Mutating a helical minibinder against an XRE family regulator

The target was a bacterial transcriptional regulator of the XRE family, and the sequence used may represent just one of its domains.

Target sequence: MTDSTHPVVERVQTGIRIEKRLLKVLKGMAEYADISLGDLVEGIVLHSFEGKSPFDAEAIRGIEMLKQIYGLTLTAADSHKLAERDGTPKDENEDGEQD

Starting minibinder, 66 residues: SDAEELARLVRIFYRLAEEGNERAAVREALKILRFIMNIEDPEERRIFEVILEQIVEALKEMRRRQ

Computed backbone of the complex, before any changes:
Amino acid sequence: MTDSTHPVVERVQTGIRIEKRLLKVLKGMAEYADISLGDLVEGIVLHSFEGKSPFDAEAIRGIEMLKQIYGLTLTAADSHKLAERDGTPKDENEDGEQD
Amino acid sequence: SDAEELARLVRIFYRLAEEGNERAAVREALKILRFIMNIEDPEERRIFEVILEQIVEALKEMRRRQ
């Protein structure tokens, strides 16, 4: 029996497919913050659930640096509108007359 | 001094980048970022931020060659 003042949780392992450059930036940020990738993802998600930013000014600078290094140009506006290389269909809301 | 410590970190970074050790070079670059962001004098911090730009360009070049 442990006397811990921190929450004790159960974690599960799952697989997800993530855009490759975004994943490199995430891994770099986890290393920068000296936490696991899982810790980082949990932190980002919990902050997002509460409408809060998970990153202070220093972390934002680190993210921008990593995005430049790895060539990540996607923004939040691209979310859920990505096409996957192996024939993933386009977003059906996208008009074929985009000029 | 801040300049001497920064020079030491930058030397380590360029050695790692020259060796093609991308992960270690990126880690060192982030240490340099943290060091510069923690400099109290805003003018000194601004001057040293040029080094961050050089480091980013060096890493992009290293990745292009691989």
């Amino acid at each position: 029996m442990t006397d811990s003042t921190h929450p004790v949780v159960e974690r599960v392992q799952t697989g997800i497919r993530i855009e490759k450059r975004l994943l490199k930036v995430l891994k770099g940020m986890a290393e920068y913050a000296d936490i696991s990738l899982g810790d980082l993802v949990e932190g980002i998600v919990l902050h997002s659930f509460e409408g809060k930013s998970p990153f202070d000014a220093e972390a934002i600078r680190g993210i921008e640096m990593l995005k430049q290094i790895y060539g990540l140009t996607l923004t939040a506006a691209d979310s859920h509108k990505l096409a996957e290389r192996d024939g993933t269909p386009k977003d059906e809301n996208e008009d074929g007359e985009q000029d | 001094s801040d300049a001497e410590e920064l020079a030491r970190l930058v030397r380590i970074f360029y050695r790692l980048a020259e060796e093609g050790n991308e992960r270690a070079a990126v880690r060192e670059a982030l240490k340099i970022l943290r060091f510069i962001m923690n400099i109290e004098d805003p003018e000194e911090r601004r001057i040293f931020e040029v080094i961050l730009e050089q480091i980013v360009e060096a890493l992009k070049e290293m990745r292009r060659r691989q």

The site lay on the target's helices, where Y32, M65, L66, I69 and Y70 formed a largely hydrophobic patch bordered by charged residues such as K24, E31, E58 and R61. The binder met it with helices 2 and 3. At the start, binder L30, L33, M37, L52, V56 and L59 supplied nonpolar packing. Salt bridges joined binder R23 and R27 to target E31, binder R34 to target E58, and binder E49 to target R61.

All structures and changes in binding described here were computed, with nothing measured at the bench. Each candidate was made from the parent, meaning the best design up to that point.

1. V56A, in binder helix 3, made predicted affinity fall sharply. The valine had rested against target M65, Q68 and I69, whereas alanine only grazed the last two. Binder L33 also lost its contact with target M65. Removing two methyl groups probably left this part of the hydrophobic patch poorly covered. The starting design remained the parent.

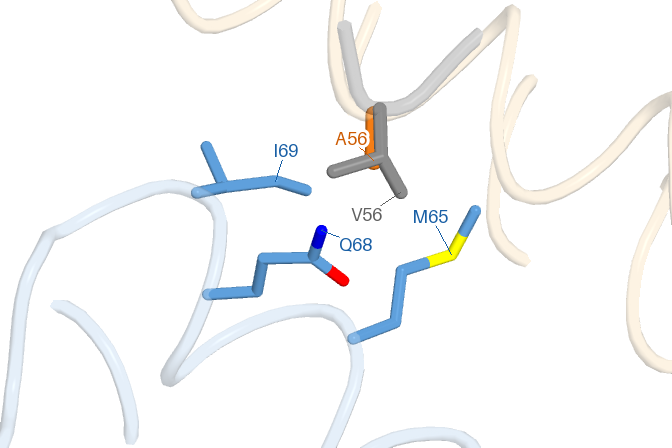
Binder V56A beside target M65, Q68 and I69, with the old side chain in gray, the new one in orange and target residues in blue. In every panel, a dashed line is a polar contact in that particular model; the text follows the consensus of the predictions, so the two can differ.

2. With E49K in helix 3, the candidate was predicted to bind worse. The glutamate's salt bridge to target R61 gave way to two positive charges close together, and that switch from attraction to repulsion was the likely cause. Binder R63 also ended up near the like-charged target K24, while binder M37 and V56 lost contact with target E58 and Q68, respectively. The mutation was dropped.

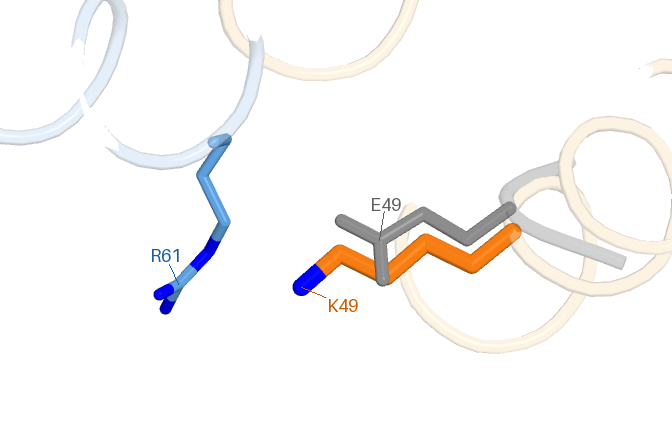
Binder E49K beside target R61.

3. L33N in helix 2 and R63N in helix 3 came together, and predicted affinity rose. Binder L33 had touched target R61 and M65, and its replacement kept only M65. Binder N63 still lay against target Y70 but lacked the arginine's hydrogen bond to the backbone of target I69. Elsewhere, binder R27 gained a salt bridge to target D34, and binder K60 settled against target I69. Those gains may have outweighed the local losses, but neither mutation could be credited separately. This candidate became the parent.

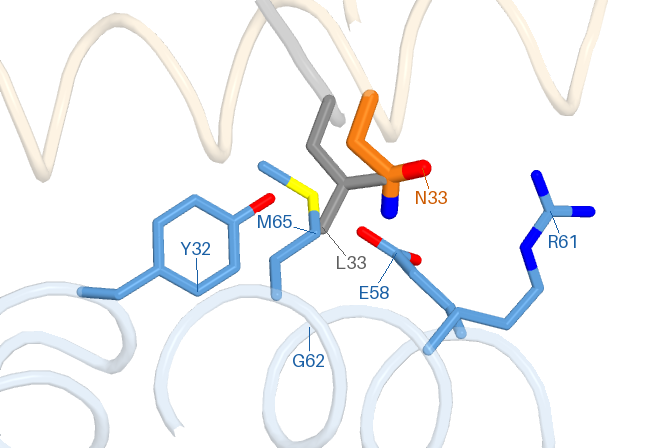
Binder L33N among target Y32, E58, R61, G62 and M65.

4. A large decrease in predicted affinity followed L59D in helix 3. Leucine had made a hydrophobic contact with target I69. The candidate could not be placed reliably on the target, so its new contacts were unknown. A plausible explanation is that aspartate is costly to strip of water, and an isoleucine side chain offers it no polar partner in return. L59 stayed.

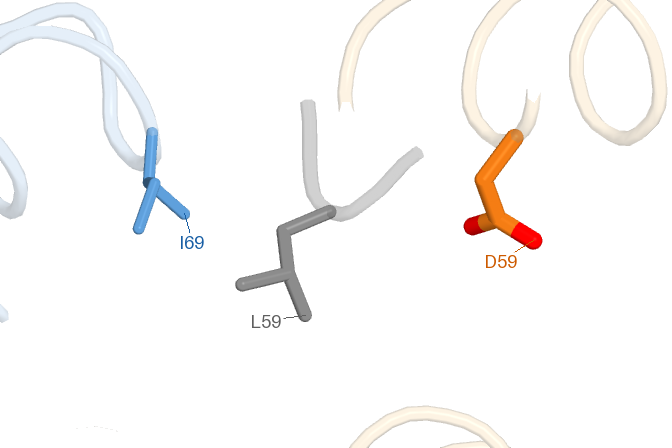
Binder L59D near target I69, with the candidate superimposed on the parent's pose.

5. K60V, also in helix 3, left predicted affinity essentially unchanged. The long lysine side chain had lain along target Q68 and I69, while the shorter valine hardly reached either. That packing apparently contributed little, a reminder that a visible contact need not be an important one. The parent was retained with K60.

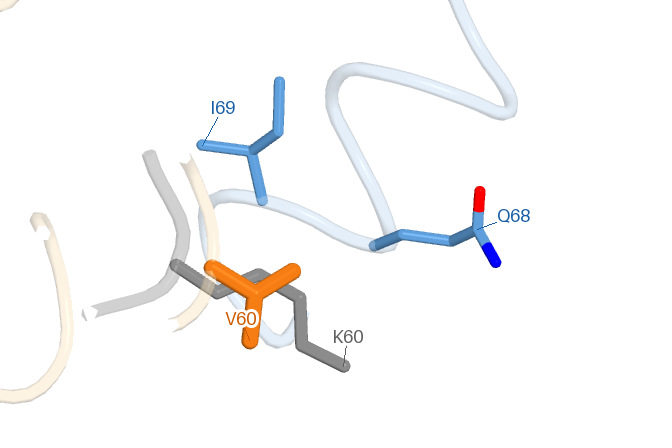
Binder K60V next to target Q68 and I69.

6. V56A was tried again, now on the parent carrying N33 and N63, and was predicted to bind far worse. Valine had been seated against target M65, but alanine made only glancing contact with M65, Q68 and I69. A new contact between binder A29 and target M65 did not make up for it. The same result in two backgrounds suggested that the valine's bulk mattered, and V56 was kept.

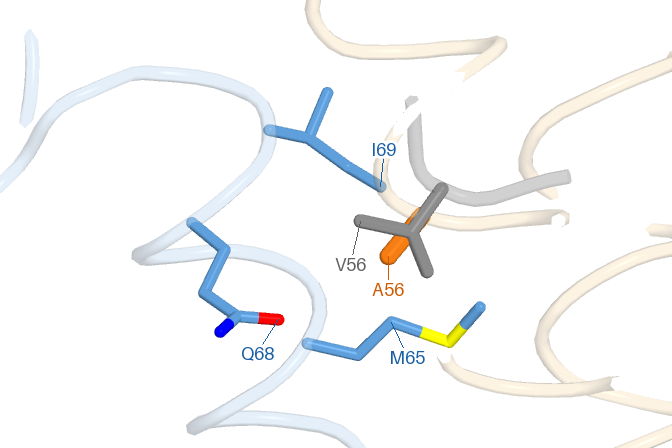
Binder V56A with target M65, Q68 and I69.

7. Predicted affinity fell steeply with L52F in helix 3. Both leucine and phenylalanine touched target M65, but the neighbors rearranged: binder A29 gained contact with that methionine, and binder N33 shifted its packing from it to target R61. The contacts alone did not explain so large a loss, although the rigid ring may have fitted poorly in a space suited to leucine. The parent stood.

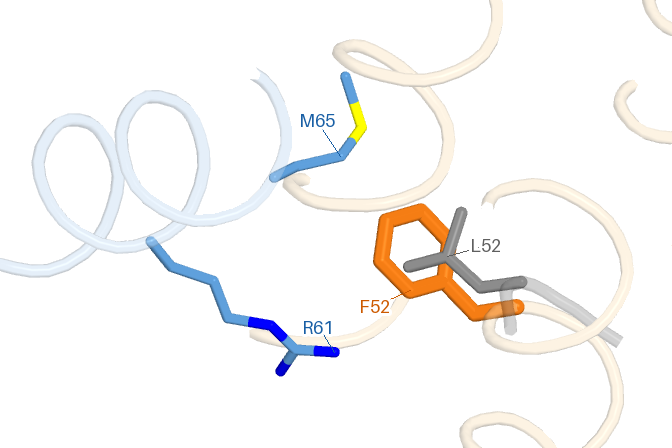
Binder L52F beside target R61 and M65.

8. E49D shortened an acidic side chain in helix 3, and predicted affinity increased. Aspartate preserved the salt bridge to target R61, and binder N33 gained a hydrogen bond to the backbone of target E58. The shorter side chain may have held the arginine in a way that let nearby polar groups fit better. Together with E49K, this suggested that both charge and reach mattered here. D49 joined N33 and N63 in the new parent.

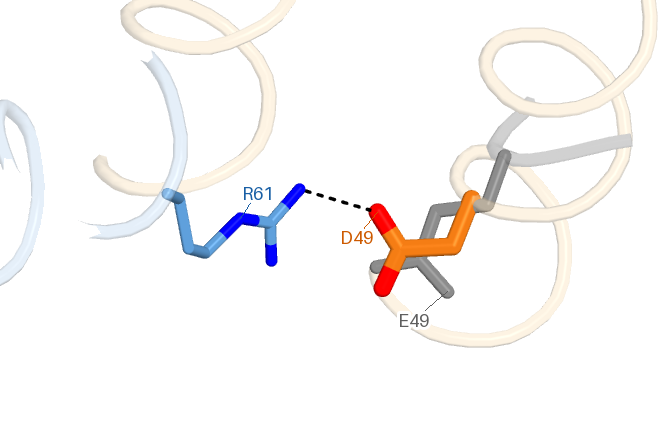
Binder E49D beside target R61.

9. The candidate carrying I36A in helix 2 was predicted to bind much worse. Isoleucine had only brushed target R61, and alanine made no consistent target contact, so direct contacts explained little. Binder L30, however, lost its packing against target M65. The isoleucine may have supported the binder's own helical packing and thereby positioned other interface residues. It was retained.

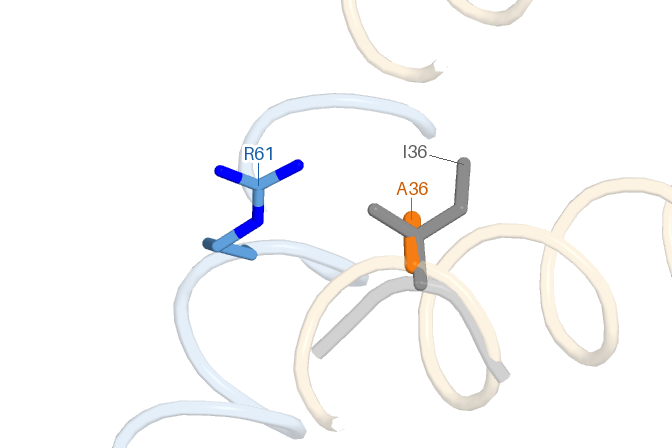
Binder I36A near target R61.

10. M37R, at the next position in helix 2, brought a large fall in predicted affinity. Methionine had covered target A57, E58 and R61, while arginine touched only R61. Binder N33 lost its hydrogen bonds to target R61 and the E58 backbone, and binder D49 lost its salt bridge to R61. A positive charge beside the target arginine probably disrupted this whole network, which a new hydrogen bond from binder N63 to target K24 could not offset. The mutation was discarded.

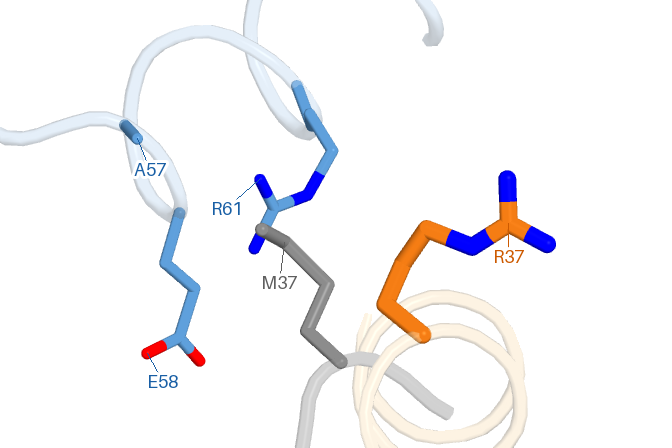
Binder M37R with target A57, E58 and R61.

11. Predicted affinity rose with R27Q in helix 2. Arginine had hydrogen-bonded to the backbone of target E31, leaned on target Y32 and formed a salt bridge with target D34. Glutamine instead hydrogen-bonded to the backbone of target G28 and Y32 and nestled against E31 and Y32. Its compact, neutral amide seemed to suit this stretch of helix well enough to outweigh losing both the salt bridge and binder K60's contact with target I69. This candidate became the parent.

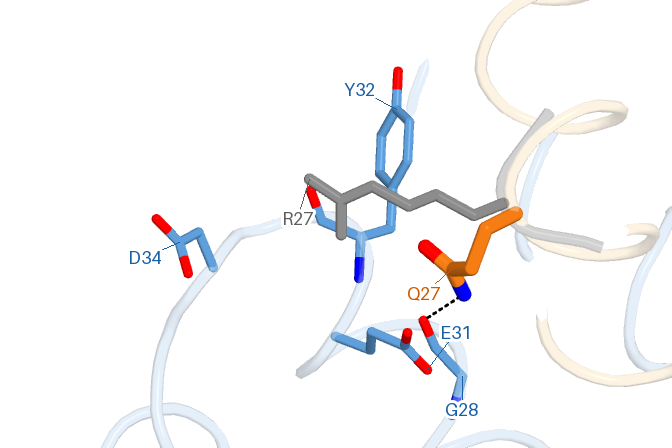
Binder R27Q among target G28, E31, Y32 and D34.

12. R23H and Q27K, both in helix 2, together decreased predicted affinity. Histidine still touched target E31 but lacked the arginine's salt bridge to it. Lysine formed salt bridges with target E31 and D34, while giving up the glutamine's backbone hydrogen bonds and its packing against target Y32. Binder R34 also gained a salt bridge to target E58. The new ion pairs apparently did not repay the losses, though this candidate could not separate the two mutations. Neither was kept.

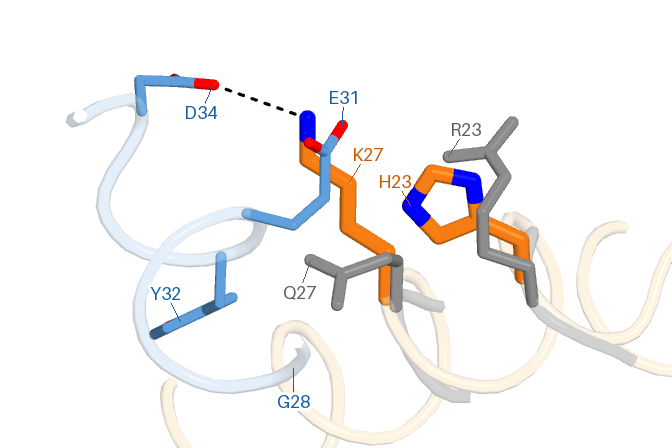
Binder R23H and Q27K with target G28, E31, Y32 and D34.

13. L59V in helix 3 gave a candidate predicted to bind worse. Valine maintained the leucine's contact with target I69, and binder V26 now touched that residue too, while binder N33 lost its packing against target R61. The penalty was milder than with aspartate, consistent with a need for a nonpolar side chain. Leucine's longer reach or greater helix propensity may have given it the advantage, and it stayed.

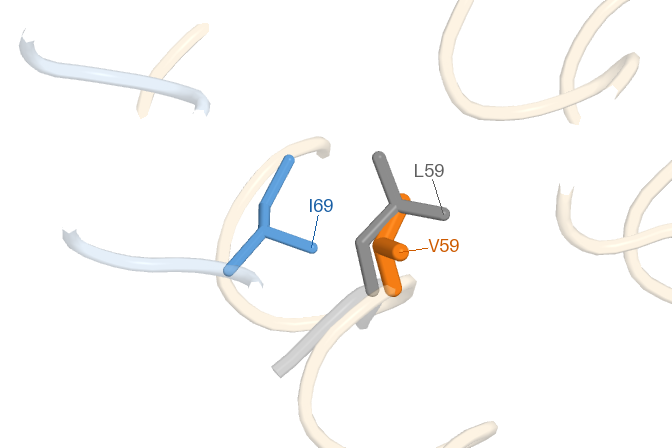
Binder L59V beside target I69.

14. With L30W in helix 2, predicted affinity decreased greatly. Leucine had sat among target Y32, G62, M65 and L66, and tryptophan kept those contacts while also reaching target M29. Binder A29 and K60 gained contact with target M65 and I69, respectively. However, binder N33 lost its hydrogen bond to the target E58 backbone and its contact with M65, and binder R34 no longer lay against target Y32. The bulky indole probably crowded the pocket and displaced its neighbors. L30 was kept.

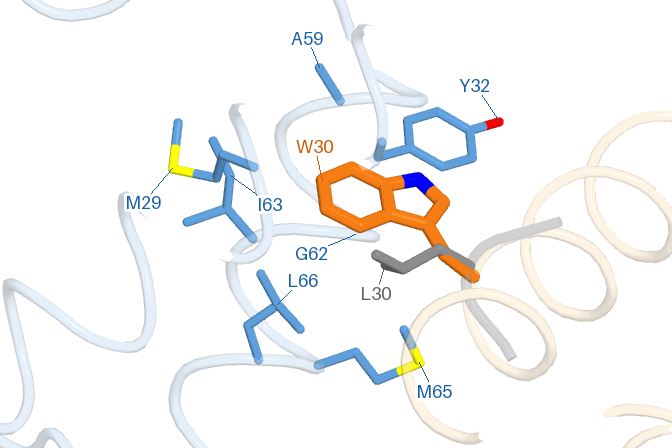
Binder L30W among target M29, Y32, A59, G62, I63, M65 and L66.

15. The pair E28Q and M37F, both in helix 2, was predicted to bind about as well as the parent. Binder position 28 had no persistent target contact before or after. Phenylalanine covered target A57, E58 and R61 as methionine had, although binder L30 lost contact with target M65 and binder R34 lost a hydrogen bond to target Y32. Position 37 thus seemed to tolerate another large nonpolar residue, unless the two mutations offset each other. The parent was unchanged.

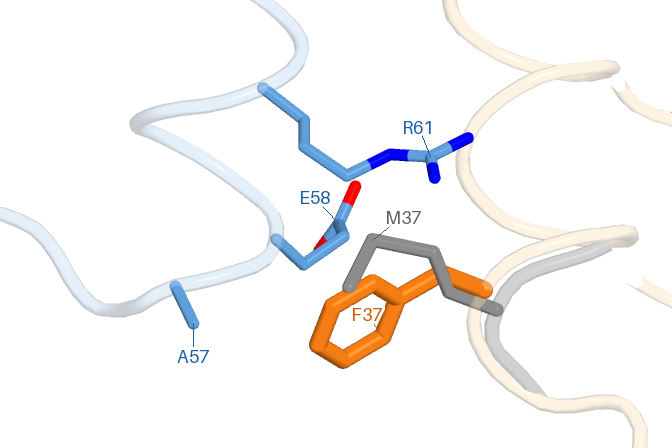
Binder M37F with target A57, E58 and R61.

16. Q27K on its own, in helix 2, made predicted affinity fall. Lysine still lay against target E31 and Y32 and added a salt bridge to target D34, but the hydrogen bonds to the target G28 and Y32 backbone disappeared. Binder R34 gained a salt bridge to target E58, and binder N33 lost packing against target R61. Lysine was therefore unfavorable even without R23H. Glutamine had outperformed both positive residues here, probably through its particular backbone hydrogen bonds, and it was retained.

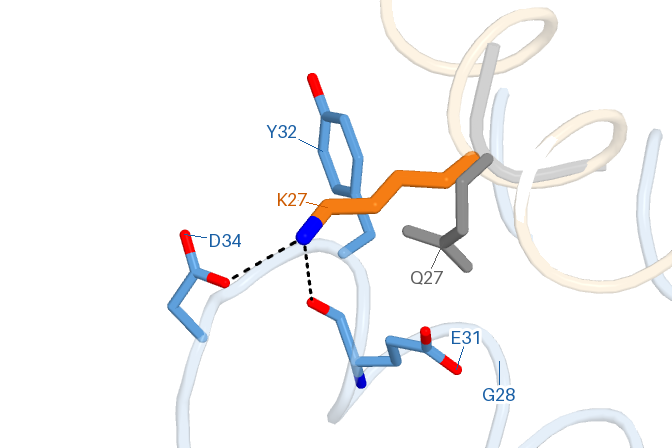
Binder Q27K among target G28, E31, Y32 and D34.

The best design overall was candidate 11, carrying R27Q, L33N, E49D and R63N. It was predicted to bind far better than the starting design, and its interface was modelled with confidence.

Final sequence: SDAEELARLVRIFYRLAEEGNERAAVQEALKINRFIMNIEDPEERRIFDVILEQIVEALKEMNRRQ

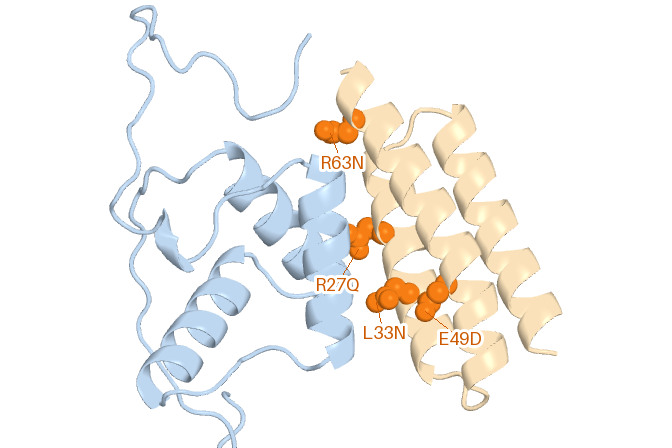
The whole final complex, with the target in pale blue, the binder in pale orange and the side chains that differ from the start as orange spheres.

For this target, the predictions favored a closely fitted hydrophobic center: binder L30 among target Y32, G62, M65 and L66, binder L52 and V56 against target M65, and binder L59 against target I69. They disfavored the aromatic replacements tried at 30 and 52, smaller side chains at 56 and 59, and especially aspartate at 59. Binder I36 also appeared worth preserving despite its slight target contact, whereas position 60 tolerated valine.

Around that center, the predictions favored well-placed polar groups. Near target E58 and R61, that meant a short acid at binder position 49, hydrogen bonds from N33 (introduced only alongside N63), and a large nonpolar residue at 37, with positive charge avoided at both 37 and 49. Near target G28, E31 and Y32, the best design kept binder R23's salt bridge and R34's hydrogen bond, and predicted affinity was higher with a neutral glutamine bonding to the target backbone from position 27 than with either salt-bridging alternative.